Substitutions in a nanobody designed against the human PARP2 catalytic domain

Target, the catalytic domain of poly [ADP-ribose] polymerase 2: HPLDQHYRNLHCALRPLDHESYEFKVISQYLQSTHAPTHSDYTMTLLDLFEVEKDGEKEAFREDLHNRMLLWHGSRMSNWVGILSHGLRIAPPEAPITGYMFGKGIYFADMSSKSANYCFASRLKNTGLLLLSEVALGQCNELLEANPKAEGLLQGKHSTKGLGKMAPSSAHFVTLNGSTVPLGPASDTGILNPDGYTLNYNEYIVYNPNQVRMRYLLKVQFNFLQLW

Starting nanobody (VHH): EVQLVESGGGLVKPGGSLRLSCAASGFAFNEYAMAWFRQAPGKEREFVSAISAGGSTDYADSVKGRFTISRDNAKNSLYLQMNSLRAEDTAVYYCARVFGPDYTSDAEYYIYWGQGTLVTVSS

Computed backbone of the complex, before any changes:
């Protein structure tokens, strides 16, 4: 059947998870508890959850690196076939660097709504997809503000972390399959940028696809508030 | 309460200039892309220009080189400088916001709109 051929061409296994499973419950809590208070235009309902296994990612994954976290990625609906077919990718060298806050890497969030803001849902097209990946962060190079050359500043570190004003507290973190899940609610980090620019929420960037293993795909419904 | 309030419209002769403003309130302005759309009588609303949260800009072909979009995050304000105005630029101009940092030319994805400001280009 043609649809079976399209699925096989992804080279990516998607297995639905039972709504009563432990993974569904933890991931539902992660989705809801890390919805940022400044992203109040919508709420999200978790419709379905799929476990993802992309061919080759487990074997390539940097299991030797510490600081492994389950982190969010969001994208337009039109991009998901490409993402599932090829994995999360770094922009090619010819792409302009100026569009990347911390350079050409793979970007993740610990706040679900920060990533959901990239889904381009609408009142008419109110469904989107979110991805959770295991990300081997290792030692993070922590930055307060944009630096498009951030990859060159790593100096042996393994990732960039843009420091947010608000973040999930480690008091709420749990572990799922060996990775840290930074459950919310978010709280004030106490981080100040004396130059006046401060990210509201963390960003995490890795510069090698072998630091990423796609693990869960969420189908979410966006519920836009009628009072605007 | 999210509010977008346009100002600066008026009557201008062909070849003239106007600067539109949009005062934004009720949300973290610096996190969102913003856009200008316009609607002439009897026509569909059309994309004019957009600016991302990070400052990247885009323009409809019909206005490239004549219009400049900008934002001032400290004043929560969006601007459109319109130069070399033509009769076909006559329209109600709307300020609009998506719910994320990137823009699109498709009006469907803009969830908040101002009431509009009329620009008339006429002898």
């Amino acid at each position: 059947h043609p649809l079976d051929q399209h699925y096989r061409n992804l080279h990516c296994a998607l297995r639905p998870l039972d709504h009563e499973s432990y993974e569904f419950k933890v991931i539902s809590q992660y989705l809801q508890s890390t919805h940022a208070p400044t992203h109040s235009d919508y709420t999200m309902t978790l419709l379905d959850l799929f476990e993802v296994e992309k061919d080759g990612e487990k074997e390539a994954f940097r299991e030797d690196l510490h600081n492994r976290m389950l982190l969010w990625h969001g994208s337009r609906m039109s991009n998901w076939v490409g993402i599932l077919s090829h994995g999360l990718r770094i922009a090619p060298p010819e792409a302009p660097i100026t569009g990347y806050m911390f350079g050409k890497g793979i970007y993740f969030a610990d706040m679900s709504s920060k990533s959901a803001n990239y889904c381009f849902a609408s009142r008419l097209k109110n469904t989107g997809l979110l991805l959770l990946s295991e990300v081997a962060l290792g030692q993070c190079n922590e930055l307060l503000e944009a630096n498009p050359k951030a990859e060159g500043l790593l100096q042996g570190k393994h990732s960039t972390k843009g420091l947010g004003k608000m973040a999930p507290s480690s008091a709420h973190f749990v572990t799922l399959n060996g990775s840290t899940v930074p459950l919310g609610p978010a709280s004030d980090t106490g981080i100040l940028n004396p130059d006046g620019y401060t990210l509201n929420y963390n960003e995490y960037i890795v510069y090698n696809p072998n630091q990423v293993r796609m693990r869960y795909l969420l189908k979410v419904q966006f519920n836009f508030l009628q009072l605007w | 309460e999210v509010q977008l309030v346009e100002s600066g419209g008026g009557l201008v002769k062909p070849g003239g200039s106007l600067r539109l403003s949009c005062a934004a309130s009720g949300f973290a302005f610096n996190e969102y892309a913003m856009a200008w759309f316009r609607q002439a009588p009897g026509k569909e609303r059309e994309f004019v220009s957009a600016i991302s949260a990070g400052g990247s800009t885009d323009y409809a072909d019909s206005v490239k080189g004549r219009f400049t979009i900008s934002r001032d995050n400290a004043k929560n304000s969006l601007y459109l400088q319109m130069n070399s105005l033509r009769a076909e630029d006559t329209a109600v101009y709307y300020c609009a916001r998506v719910f994320g940092p990137d823009y699109t030319s498709d009006a469907e994805y803009y969830i908040y709109w101002g009431q509009g400001t009329l620009v008339t280009v006429s002898s």

The site combined aromatic target residues (Y42, Y118, F120, F224) with polar loop residues (T38, H39, D41, R76, N200). Binder CDR3 covered the aromatic surface, chiefly through F99, P101 and Y109, while binder E31, Y32, R97 and Y112 made polar contacts. Numbering is sequential along each chain and follows no antibody scheme. All structures and binding outcomes were computed predictions, and none was measured experimentally.

Mutant 1. The P101->G + D102->E + Y103->G variant was predicted to bind more weakly than the starting design, which remained the current lead. Binder P101 had rested against target N117 and Y118, whereas glycine made no stable contact. Binder position 102 kept target Y118 but lost F120, and position 103 lost its backbone hydrogen bond to target R76. Two glycines may have made CDR3 too flexible, although no substitution was isolated.

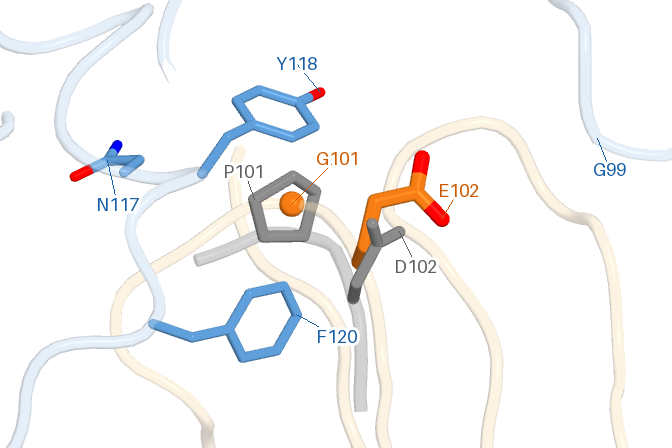
Binder D102->E and P101->G, with old side chains in gray and new ones in orange, beside target G99, N117, Y118 and F120 in blue. Dashes in these pictures mark polar contacts in a single prediction; the text counts only contacts that most of the models share.

Mutant 2. In the model, P101->L appeared to leave the nanobody far worse at binding, and it was discarded. No reliable pose was obtained, so the contacts of leucine could not be assessed. Proline restricts the backbone and may have held CDR3 in a shape that fitted target N117 and Y118.

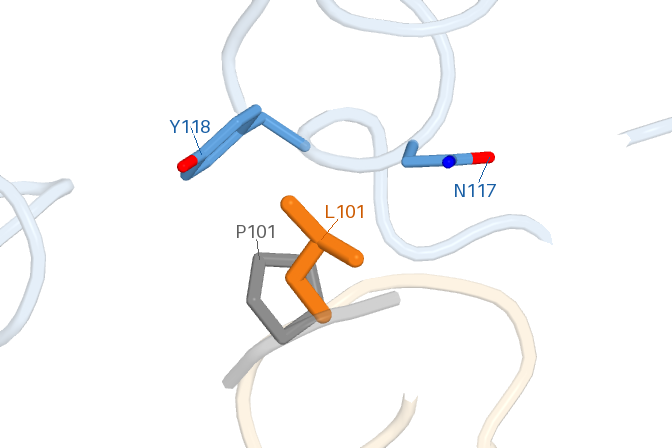
Binder P101->L with target N117 and Y118.

Mutant 3. The predicted effect of G54->R on affinity was beneficial, and this mutant became the current lead. Glycine at this CDR2 position had made no persistent contact. Arginine hydrogen-bonded to the backbone of target G99 and lay against M101, while binder E31 gained a hydrogen bond to target T38. A long side chain ending in hydrogen-bond donors probably let CDR2 reach a loop that glycine could not.

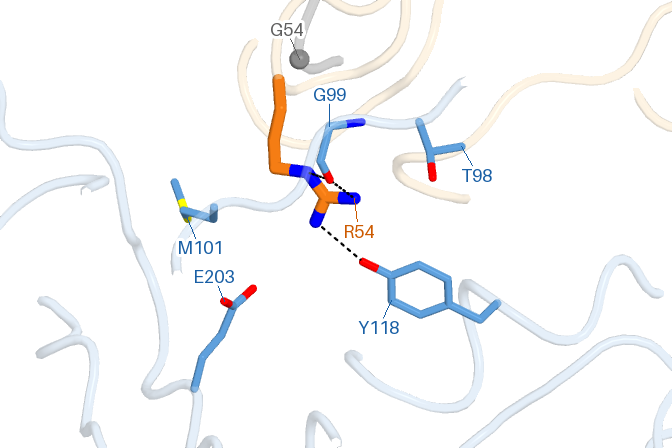
Binder G54->R with target T98, G99, M101, Y118 and E203.

Mutant 4. With F99->M + D102->E + Y109->L, all in CDR3, modelled binding was stronger than in the current lead, and all three were carried forward. Like phenylalanine, binder M99 contacted target Y42, N117, F120 and A121, but it met F222 in place of F224. Binder E102 retained target Y118 and F120, while the smaller L109 kept target F120 and released A121 and S122. Elsewhere, binder D106 gained a salt bridge to target K125, and binder R54 lost its hydrogen bond. Flexible methionine may have fitted the aromatic cluster better, but the gain could be assigned only to the combination.

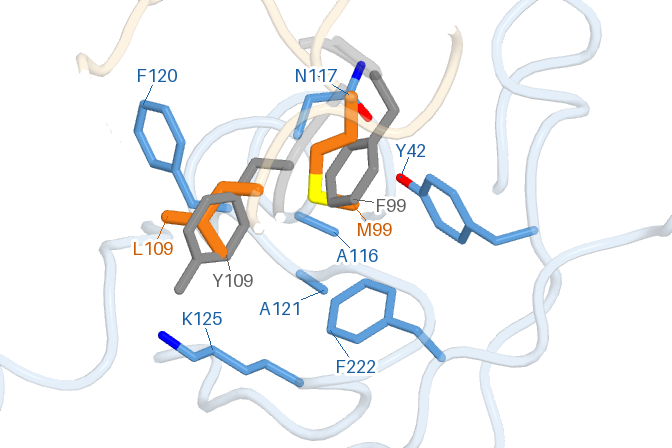
Binder F99->M and Y109->L with target Y42, N117, F120, A121, K125 and F222.

Mutant 5. E102->V appeared to make the modelled nanobody no better or worse at binding, and the current lead was kept. Valine touched target Y118 and F120 as glutamate had, suggesting that this CDR3 position offered the rings a packing surface and did not need a charge.

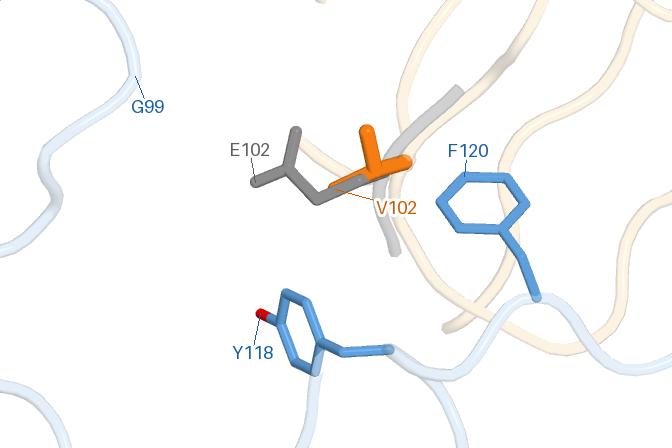
Binder E102->V with target G99, Y118 and F120.

Mutant 6. The computed effect of E31->Y on affinity was detrimental, and it was not retained. In CDR1, glutamate had hydrogen-bonded to target T38, H39 and N200, whereas tyrosine kept only N200. Neighbouring binder Y32 also lost its bond to the target T38 backbone. A single hydroxyl on a bulky ring probably could not replace a carboxylate shared among several partners.

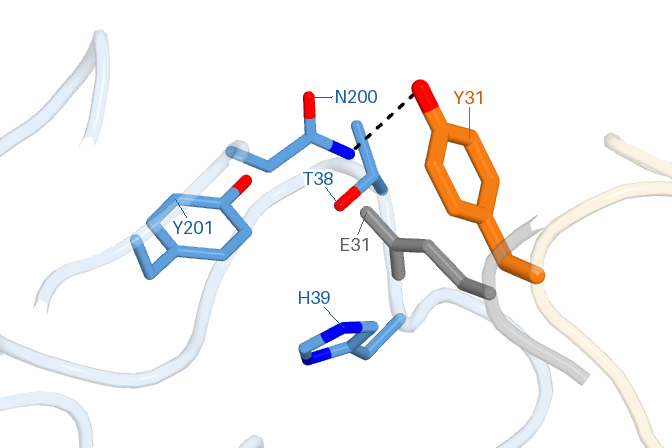
Binder E31->Y with target T38, H39, N200 and Y201.

Mutant 7. In the S56->Y + L109->Y + I111->D variant, predicted binding was far weaker than in the current lead, which stood. Binder Y56 in CDR2 settled against target T98 and G99, and binder Y109 added a hydrogen bond to target K125. Binder position 111 exchanged packing against target D41, S122 and F224 for a salt bridge with R123, while binder M99 lost target N117 and F120. A carboxylate near acidic D41 and nonpolar F224 of the target may have displaced CDR3, although the tyrosines could also have contributed.

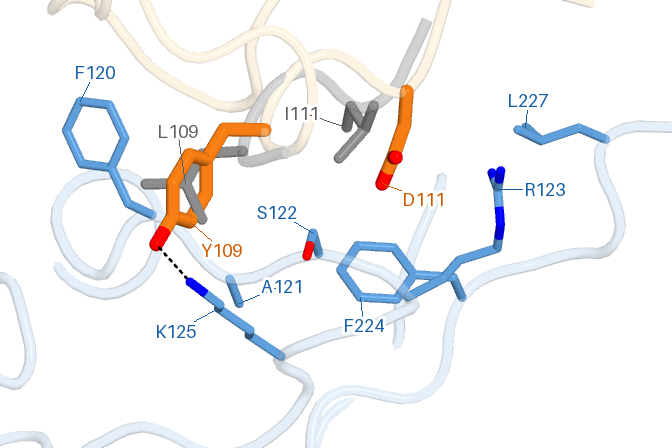
Binder I111->D and L109->Y with target F120, S122, R123, K125 and F224.

Mutant 8. In the model, P101->V + L109->F left the nanobody much worse at binding, and neither was kept. Binder F109 reached target S122 and K125 as well as F120, but binder V101 held only target Y118. Binder M99 also lost target N117, and binder E102 lost target Y118 and F120. This loosening was consistent with a structural role for proline, without excluding an effect of phenylalanine.

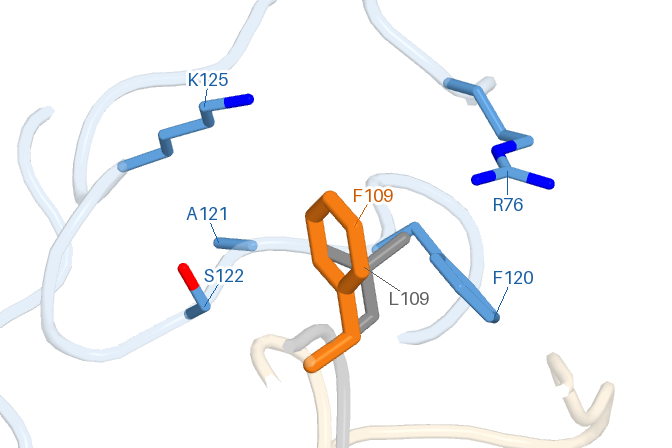
Binder L109->F with target R76, F120, A121, S122 and K125.

Mutant 9. The expected effect of E31->M + S56->L + R97->N on affinity was strongly detrimental, and the set was discarded. The complex was too uncertain for new contacts to be read. Binder S56 had only grazed the target, whereas the other substitutions removed the carboxylate bonded to target T38, H39 and N200 and the CDR3 arginine paired with target D41. These polar losses seemed the likelier cause, but could not be separated.

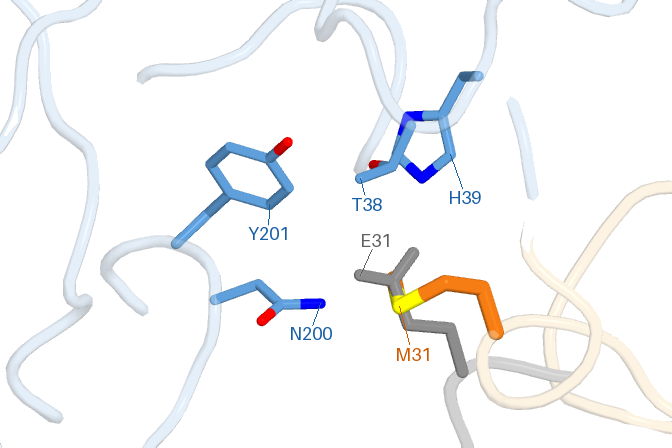
Binder E31->M with target T38, H39, N200 and Y201.

Mutant 10. The A28->T variant was predicted to bind about as strongly as the current lead and was not adopted. Alanine in CDR1 had brushed target N200, and threonine made only glancing contact with T38 and N200. The position was probably too peripheral for a small change to matter.

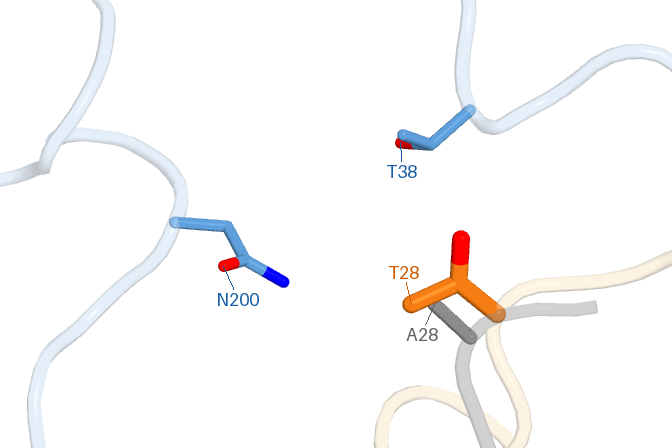
Binder A28->T with target T38 and N200.

Mutant 11. T104->V appeared to leave computed binding neither better nor worse, so threonine stayed. Valine, similar in shape, preserved this CDR3 contact with target F120 and added R76, while binder P101 lost target N117. The threonine hydroxyl therefore seemed dispensable.

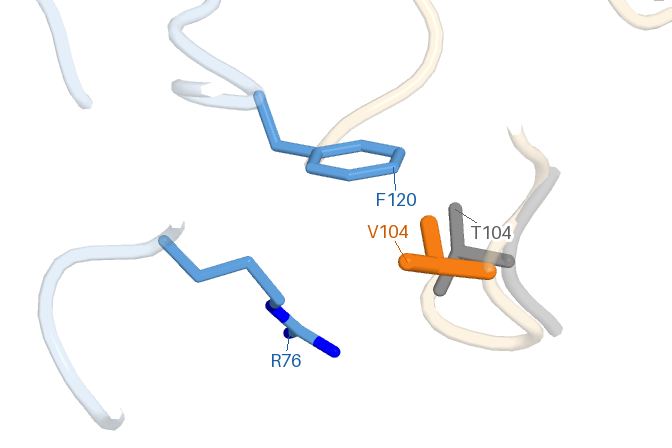
Binder T104->V with target R76 and F120.

Mutant 12. The predicted effect of E31->N on affinity was severely detrimental, and glutamate was kept. Asparagine hydrogen-bonded to target N200 but no longer to T38 or H39, and binder R54 lost target M101. Because both the shorter asparagine and the larger tyrosine gave up the same bonds, the site probably favored the reach and charge of glutamate together.

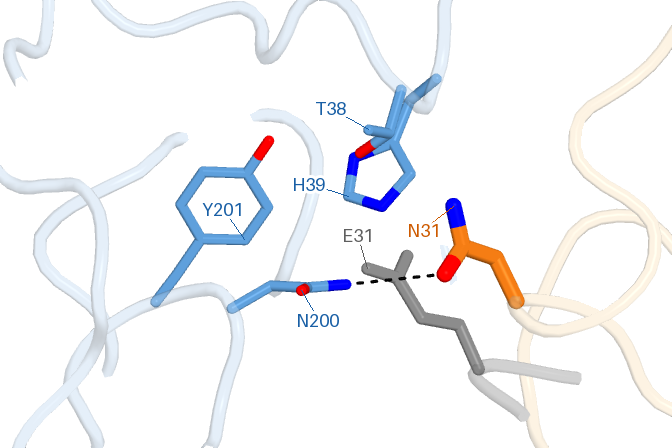
Binder E31->N with target T38, H39, N200 and Y201.

Mutant 13. With R54->E + L109->E, modelled binding was about as strong as in the current lead, which was unchanged. Binder E109 formed a salt bridge with target R76 while still lying against F120. Binder position 54 shifted from target M101 to G99, and binder D106 and E108 lost their salt bridges to target K125. The gains and losses may have cancelled.

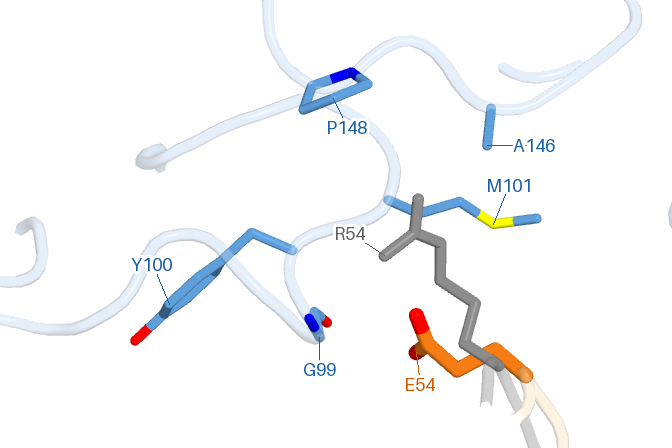
Binder R54->E with target G99, Y100, M101, A146 and P148.

Mutant 14. In the model, N30->D + L109->E appeared to make the nanobody slightly better at binding, and both were carried forward. Binder E109 again paired with target R76 and kept F120, and the salt bridges to target K125 were again lost. In CDR1, binder D30 just reached target N200, where asparagine had made no lasting contact. The small advantage over mutant 13 could have reflected retention of binder R54, the new aspartate, or both.

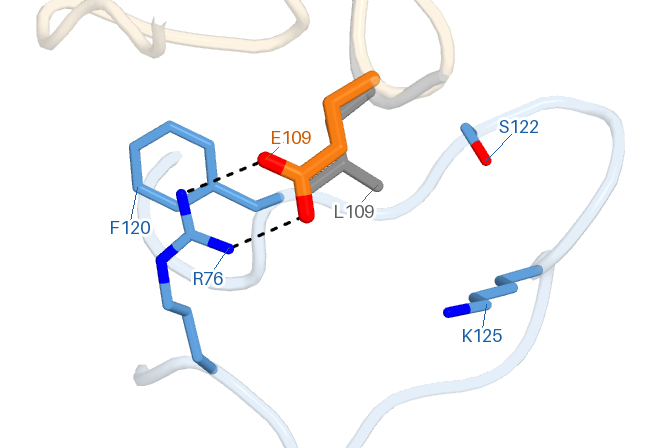
Binder L109->E with target R76, F120, S122 and K125.

Mutant 14 was the best design overall and was predicted, in a confidently modelled complex, to bind far better than the starting nanobody. Relative to the start, it carried N30->D + G54->R + F99->M + D102->E + Y109->E.

Final sequence: EVQLVESGGGLVKPGGSLRLSCAASGFAFDEYAMAWFRQAPGKEREFVSAISARGSTDYADSVKGRFTISRDNAKNSLYLQMNSLRAEDTAVYYCARVMGPEYTSDAEEYIYWGQGTLVTVSS

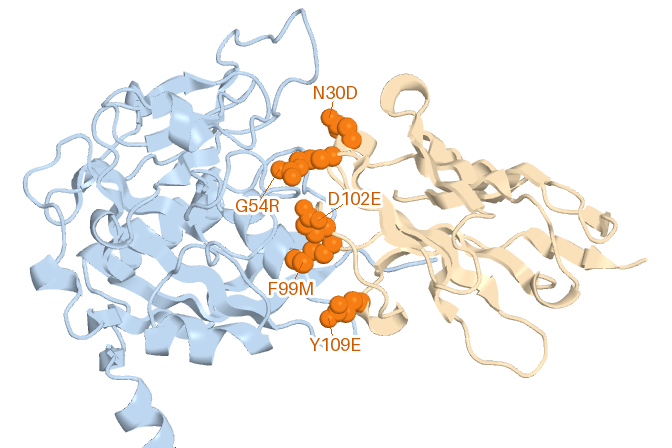
The whole final complex, with the target in pale blue, the binder in pale orange and side chains that differ from the start as orange spheres.

Against this target, the predictions favored a nonpolar CDR3 core flanked by polar anchors. In the core, binder M99 lay among target Y42, F120, F222 and F224, rigid binder P101 met target N117 and Y118, and binder I111 covered target F224. The anchors were a glutamate at binder 31 for target T38, H39 and N200, binder R97 and Y112 for target D41, and an arginine at binder 54 for target G99 and M101. Glutamate at binder 109 complemented target R76 and F120, although its contribution was never isolated. Binder positions 28, 102 and 104 tolerated the small side chains tried. The predictions argued against replacing binder E31 or P101 and, on the weaker evidence of combined substitutions, against removing R97, placing an acid at 111 or adding glycines to CDR3.